Side-chain substitutions in a minibinder for a NifU domain-containing protein

The target is a NifU domain-containing protein from Desulfobacterales.

Target sequence: MENINQLLEGHSQNYREMALQSDQYQPLRDADGYGKRTGQCGDTVEMYLRISNDTIQEVGFQIEGCLNTNACANTLAYMAKGKCMDDAWNLTSSHIIDYLETLPPHENHCADLACGAFYLALKNAQDHKQTPWKKQYQRSVPL

Starting binder sequence: SLLEVMKKRLLKIFLRMSFRRLKKFGEKRGIDFSSLSRDSITAEQLDDLFKKHNISFDEAAEEILTR

Backbone model:
């Protein structure tokens, strides 16, 4: 029952830290960008972005998935914070995979899922920037 | 101990995160998980249920949390 260390056996330090992070990034109330993506396996990632001066100030997320999905989402959030939106579009699942080092190759779709939700959130934020009057009629999803 | 408290909190969070996978795991094995709630599920409830059906909790947790 208490064999969480067994689940992490053979993984890199980066993976262990990102897989176990459980309360660092949370849904953001009144986020500037929101994206949700569901994978073929039914796992989901929801991304929330707070943006000021075209720079990502905060990243939040919720997932329905596994430890690998959590590790990927945490890694992406870590990399995205502080980036301007133009640079943030350059973040890829390969960056996540390389950082984690020990993500099992058959779980690479978890990185793709996190990136997919992130790109949807970036597009949503970009759309709000271009048409700010629509922000009054679209609400960010709290929780 | 503090370490054990932290482990229980993490496990509860991960079970809630993987609740759909938990339900699917039971569905494949003919186990009725309809009495479980994502918001109130505990590791103890799940362990009791797995014991009743002769399922190793550690092996099930590995499948649910890493697959």

All structures and binding outcomes here come from computation rather than measurement.

Step 1. The starting binder is the first parent sequence. Its F14, in helix 1, rests against target I4, L20 and L67. Gain, loss or no change from F14D? Prediction: loss, so the parent sequence stays. The variant has no reliably modelled position on the target. Aspartate is short and charged, and probably cannot replace an aromatic ring among these hydrophobic side chains.

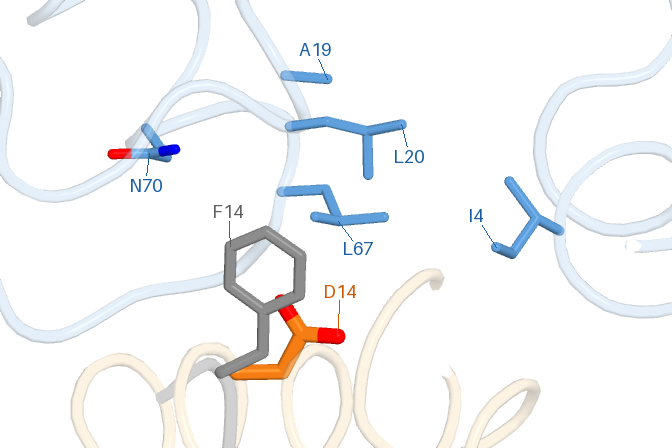
F14D, with the old side chain in gray, the new one in orange, and target I4, A19, L20, L67 and N70 in blue. Throughout, dashed lines are the polar contacts of just the one model drawn; a bond that most other predictions lack is treated as absent in the text.

Step 2. Binder M17, in helix 1, touches target I63, C66 and N70 and shares a backbone hydrogen bond with G65. Binder S18, in the following loop, also bonds to that glycine's backbone. Claim: M17F+S18Y binds better than the parent sequence. Agree or disagree? Prediction: disagree; it is about equal and is not kept. The binder shifts: F17 retains the packing and adds target L67, while Y18 lies against C66 and L67 and bonds to the L67 backbone. The bonds to G65 disappear and binder F14 leaves target L20 and L67, so the added rings may simply trade old contacts for new.

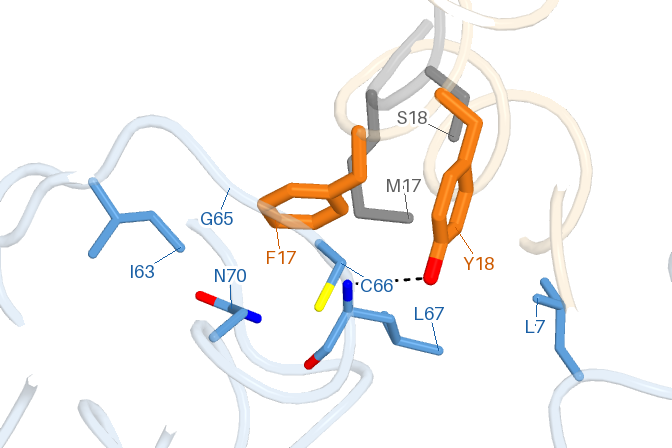
M17F+S18Y near target I63, G65, C66, L67 and N70, with the old binder laid onto the new pose.

Step 3. Binder L10, in helix 1, grazes target L20 and S22, and loop residue S18 bonds to target G65. Binder R20, in helix 2, forms a salt bridge with target D43 and hydrogen bonds with C41, G42 and E64. Does L10Y+S18H+R20I reduce affinity? Prediction: yes, affinity seems to decrease, and the variant is dropped. No dependable bound structure emerges. Isoleucine cannot reproduce arginine's charge pairing, but either new ring could also be responsible.

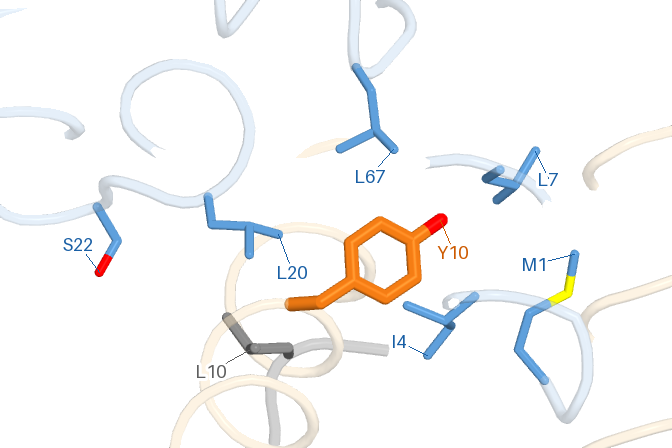
L10Y with target M1, I4, L7, L20, S22 and L67.

Step 4. Binder F57, in helix 4, has no consistent contact with the target. Is F57L beneficial, detrimental or neutral? Prediction: neutral, so F57 stays. Leucine finds no steady partner either, which may be why the exchange is tolerated. Contacts appear elsewhere, including binder I13 against target Y25, without a net benefit.

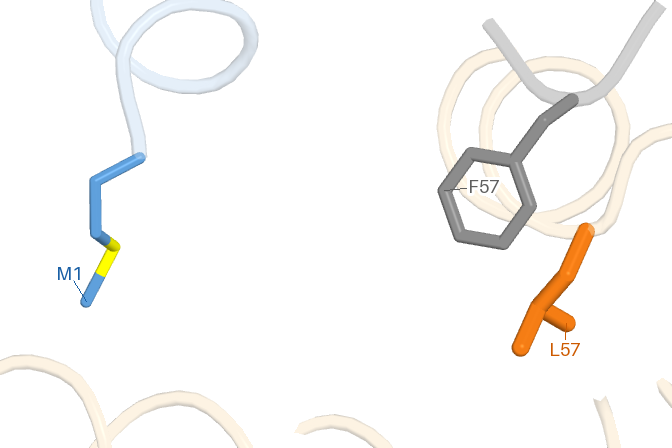
F57L with target M1.

Step 5. Binder I13, in helix 1, sits against target S22. Binder A43, in helix 3, has no lasting target contact, and the terminal R67 forms a salt bridge with target E107. Gain, loss or no change from I13K+A43T+R67L? Prediction: loss, and the parent sequence is retained. The variant's placement is uncertain. A charge at a packing position and the removal of a salt bridge are both plausible costs, and this step cannot separate them.

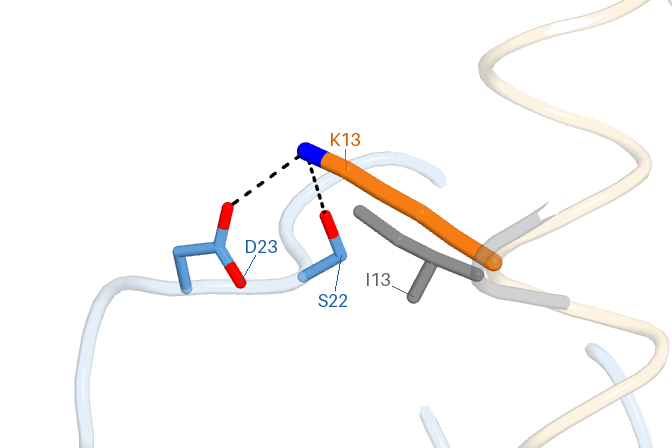
I13K with target S22 and D23.

Step 6. Binder F14, in helix 1, meets target I4, L20 and L67, while binder R20 in helix 2 and R67 in the tail pair with target D43 and E107, respectively. Claim: F14E+R20L+R67W improves on the parent sequence. Agree or disagree? Prediction: disagree; it is expected to bind worse and is discarded. No trustworthy complex is obtained. As in step 1, an acid at position 14 probably suits the hydrophobic patch poorly, though losing the arginines may contribute.

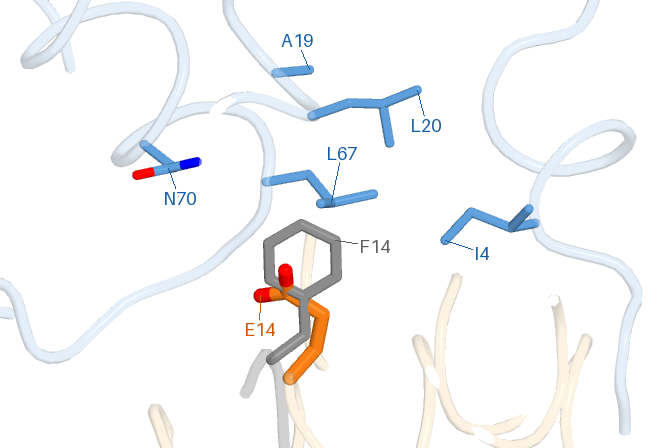
F14E near target I4, A19, L20, L67 and N70, with the variant laid onto the earlier design's pose.

Step 7. Binder L11 lies in helix 1 without a regular partner on the target. Does L11E reduce affinity? Prediction: no, affinity seems steady, and L11 stays. The variant cannot be placed with confidence, however, so this is only tentative evidence that a position outside the contact surface accepts a charge.

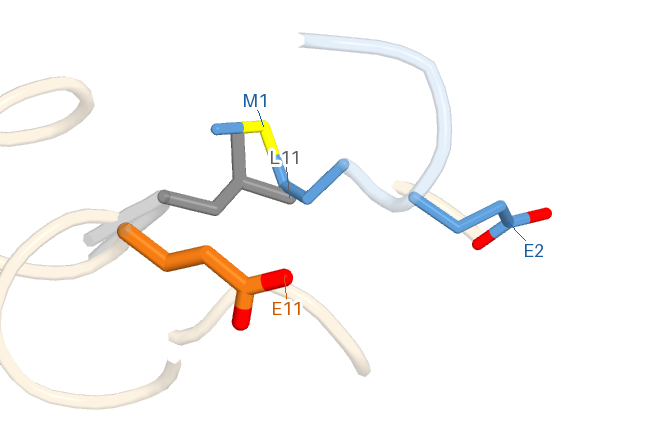
L11E with target M1 and E2.

Step 8. Binder D47, in helix 3, makes no sustained contact with the target. Which label fits D47H: beneficial, detrimental or neutral? Prediction: neutral, and it is not carried forward. Histidine also fails to engage the target, probably explaining the indifference. Elsewhere, binder I13 and M17 reach target Y25, while binder S18 loses its bond to target G65.

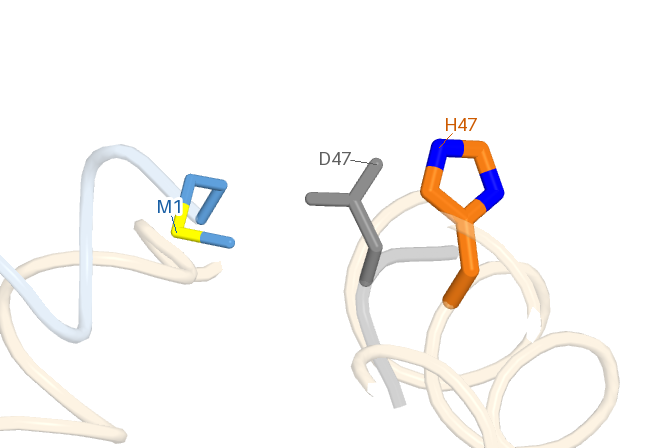
D47H with target M1.

Step 9. In helix 1, binder I13 touches target S22, and binder M17 touches target I63, C66 and N70 while bonding to G65 through the backbone. Gain, loss or no change from I13L+M17I? Prediction: a large gain, and this becomes the parent sequence. L13 now nestles against target L20 and L67. I17 exchanges target C66 for L67 and keeps I63, N70 and the G65 bond. Binder K12 gains a salt bridge with target D23, although binder F14 leaves target L20 and L67. The new aliphatic side chains may fit this hydrophobic surface more closely, but neither can be credited alone.

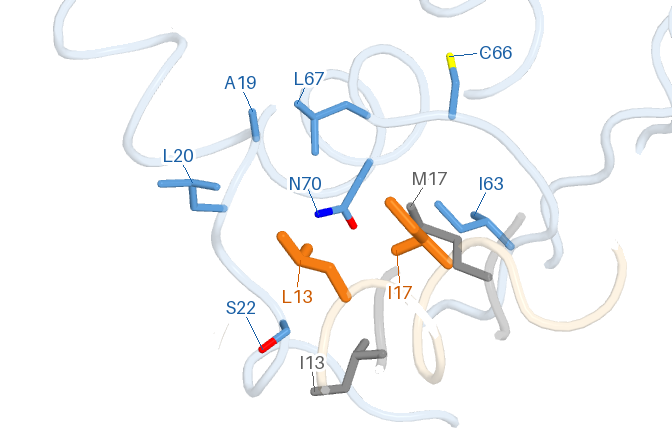
I13L+M17I with target A19, L20, S22, I63, C66, L67 and N70.

Step 10. Binder E62, in helix 4, only brushes target L7. Claim: the E62I variant is a better binder than the parent sequence. Agree or disagree? Prediction: agree, it is expected to bind better and becomes the parent sequence. I62 lies against target E2, and binder F57 and D58 reach target I4, although the salt bridge from binder K12 to target D23 is lost. Replacing an acid near the acidic E2 with a nonpolar group may help helix 4 settle against the target's N-terminus.

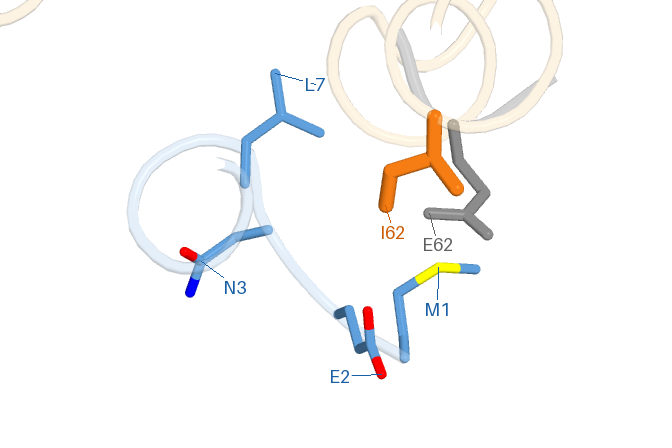
E62I with target M1, E2, N3 and L7.

Step 11. Binder R21, in helix 2, forms a salt bridge with target D43 and leans on G65 and C66. Does R21K reduce affinity? Prediction: no, affinity seems about the same, and R21 stays. Lysine only skims target D43, E64, G65 and C66, while binder R16 gains contact with target F61. Keeping a positive charge near the target's acids may be enough, even without a close salt bridge.

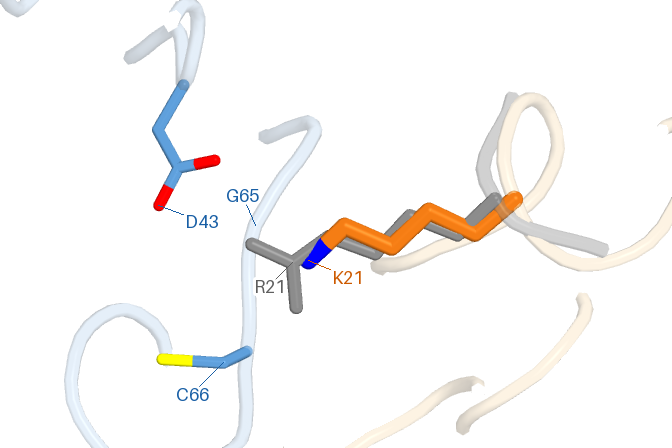
R21K with target D43, G65 and C66.

Step 12. In helix 1, binder L10 now touches target I4 and L7, and binder L13 touches target L20 and S22. Binder R21, in helix 2, pairs with target D43. Is L10G+L13A+R21K beneficial, detrimental or neutral? Prediction: strongly detrimental, so the parent sequence stands. No reliable binding arrangement is found. Because R21K alone is neutral, suspicion falls on the leucine substitutions: both remove hydrophobic bulk, and glycine can also destabilize a helix.

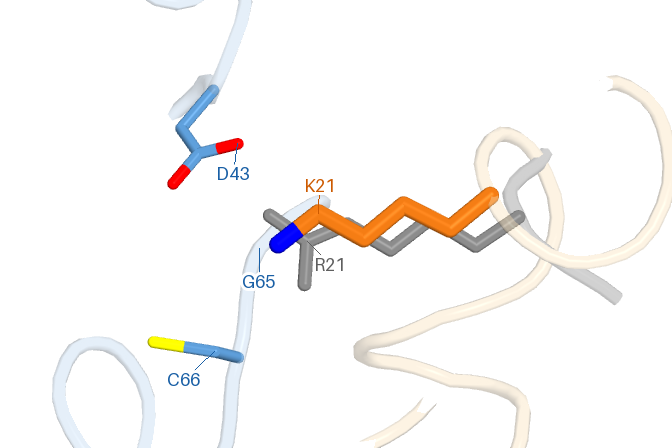
The R21K substitution of this variant, with target D43, G65 and C66.

Step 13. Binder S37 sits in a loop and has no persistent target contact. Gain, loss or no change from S37T? Prediction: no change, and it is not kept. Threonine also stays clear of the target, so its extra methyl group probably has nothing to act on.

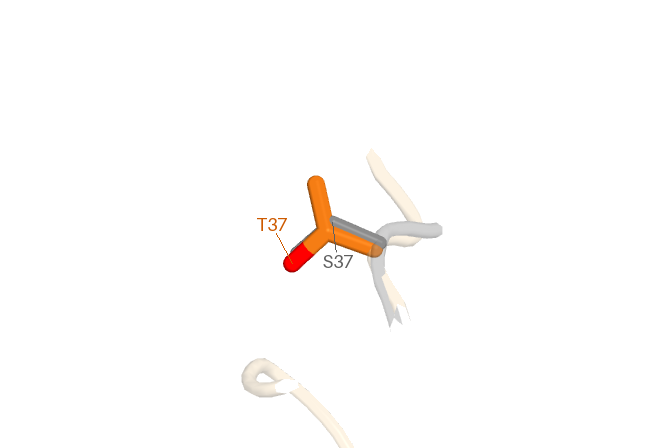
S37T, with no target residue close enough to be drawn.

Step 14. Binder L13, in helix 1, contacts target L20 and S22. Target E64 takes a hydrogen bond from the backbone of binder F19, in helix 2, and a salt bridge from binder loop residue R38. Claim: L13D+F19L+R38A binds better than the parent sequence. Agree or disagree? Prediction: disagree; it is expected to bind far worse and is dropped. Its bound structure is too uncertain to interpret. Aspartate beside target L20 and the loss of a charged partner for E64 are both likely penalties, while the part played by F19L is unknown.

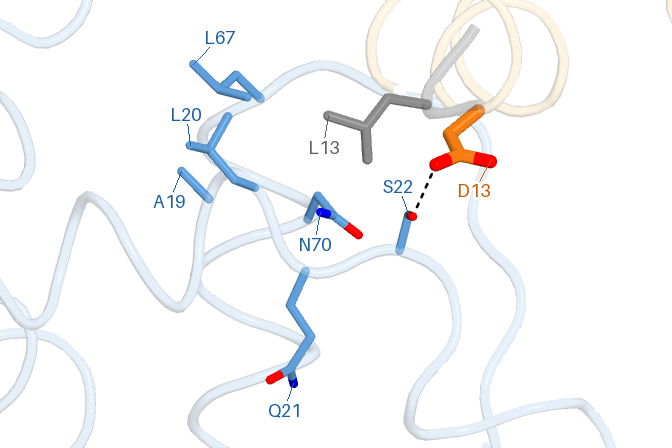
L13D with target A19, L20, Q21, S22, L67 and N70.

Step 15. Binder I17, in helix 1, touches target I63 and N70 and bonds to the G65 backbone. Binder F57, in helix 4, meets target I4, and the binder's terminal R67 no longer has a steady partner. Does I17V+F57Y+R67T reduce affinity? Prediction: no, affinity seems to increase, and this becomes the parent sequence. V17 keeps the G65 bond and rests on target C66 and N70, Y57 moves to target M1, and T67 grazes target C66. Binder M6 and L10 also reach M1, and binder K12 regains its salt bridge with target D23. Packing around M1 may help, but the individual contributions are unresolved.

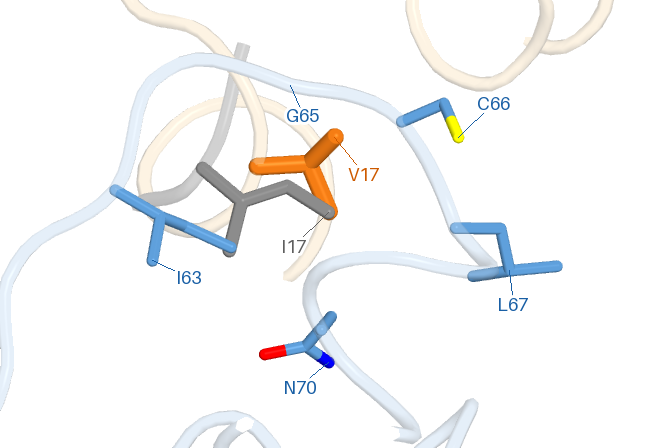
I17V with target I63, G65, C66, L67 and N70.

Step 16. Binder M6, in helix 1, lies against target M1. Which label fits M6L: beneficial, detrimental or neutral? Prediction: detrimental, so M6 stays. Leucine still touches M1, so the local contact does not explain the result. Farther away, binder S18 loses its bond to target E64 and binder L65 leaves target L7, while other contacts form. The branched side chain may seat the binder differently than flexible methionine does.

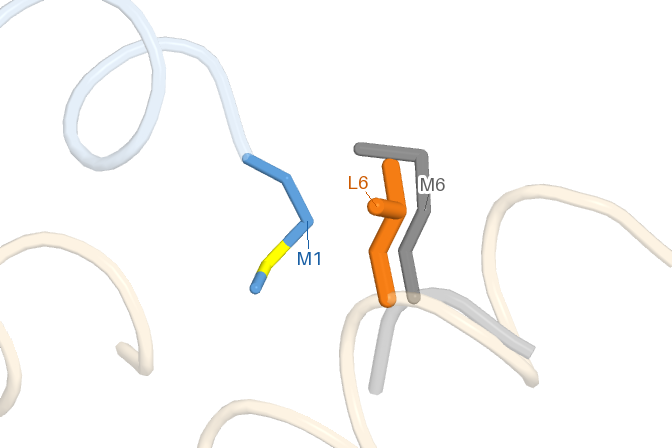
M6L with target M1.

Step 17. Binder K7, in helix 1, rests on target M1, and binder A61, in helix 4, has only glancing contact with target L7. Gain, loss or no change from K7L+A61K? Prediction: loss, and the parent sequence is kept. The new leucine has no steady target contact, while K61 reaches target N3. Despite some gains elsewhere, binder L10 leaves target I4, and binder R16 loses its bonds to the backbone of target Y25 and F61. Lost packing at position 7 or added bulk at 61 could be the cause.

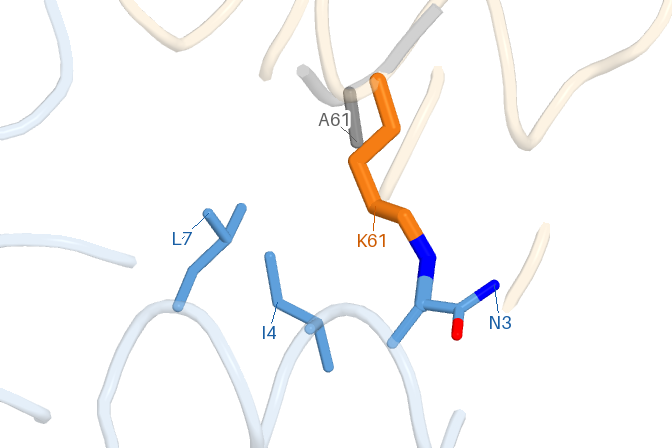
A61K with target N3, I4 and L7.

The best design overall comes from step 15. It carries I13L+M17V+F57Y+E62I+R67T relative to the start and is predicted to bind far better, with a confidently modelled interface.

Final binder sequence: SLLEVMKKRLLKLFLRVSFRRLKKFGEKRGIDFSSLSRDSITAEQLDDLFKKHNISYDEAAIEILTT

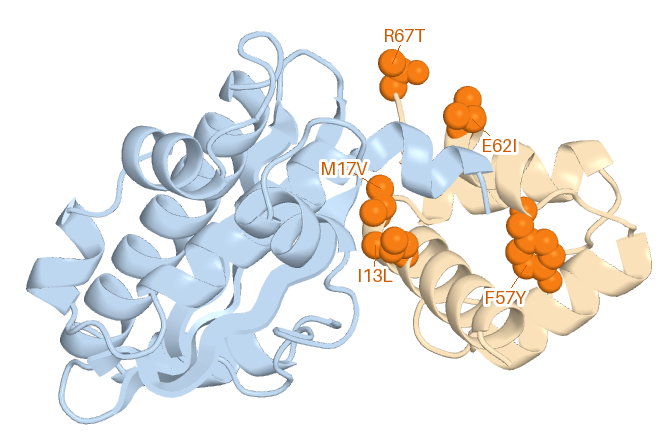
The whole final complex, with the target in pale blue, the binder in pale orange, and side chains that differ from the start as orange spheres.

For this target, the predictions favor a hydrophobic face on binder helix 1: leucine at 13 against target L20 and L67, leucine at 10 against target M1 and I4, and valine or isoleucine at 17 with its backbone bonded to target G65. These preferences come from combined substitutions. Around the target's N-terminus, they favor methionine over leucine at binder position 6 and isoleucine over glutamate at 62, each tested alone. Binder K7, Y57 and D58 also gather around target M1, and binder L65 and T66 cover target L7.

The favored polar contacts put positive side chains near the target's acids: binder K12 by target D23, arginine or lysine at 21 by target D43, and R38 by target E64. Binder residues 18 to 20 also hydrogen-bond to E64, and binder R16 bonds to the target backbone at Q24, Y25 and F61.

The predictions argue against an acid in place of binder F14. With less certainty about each cause, they also disfavor charge at 13, very small residues at 10 and 13, and removal of R20 or R38. The substitutions tried outside the contact surface, at binder positions 11, 37 and 47, bring no predicted benefit.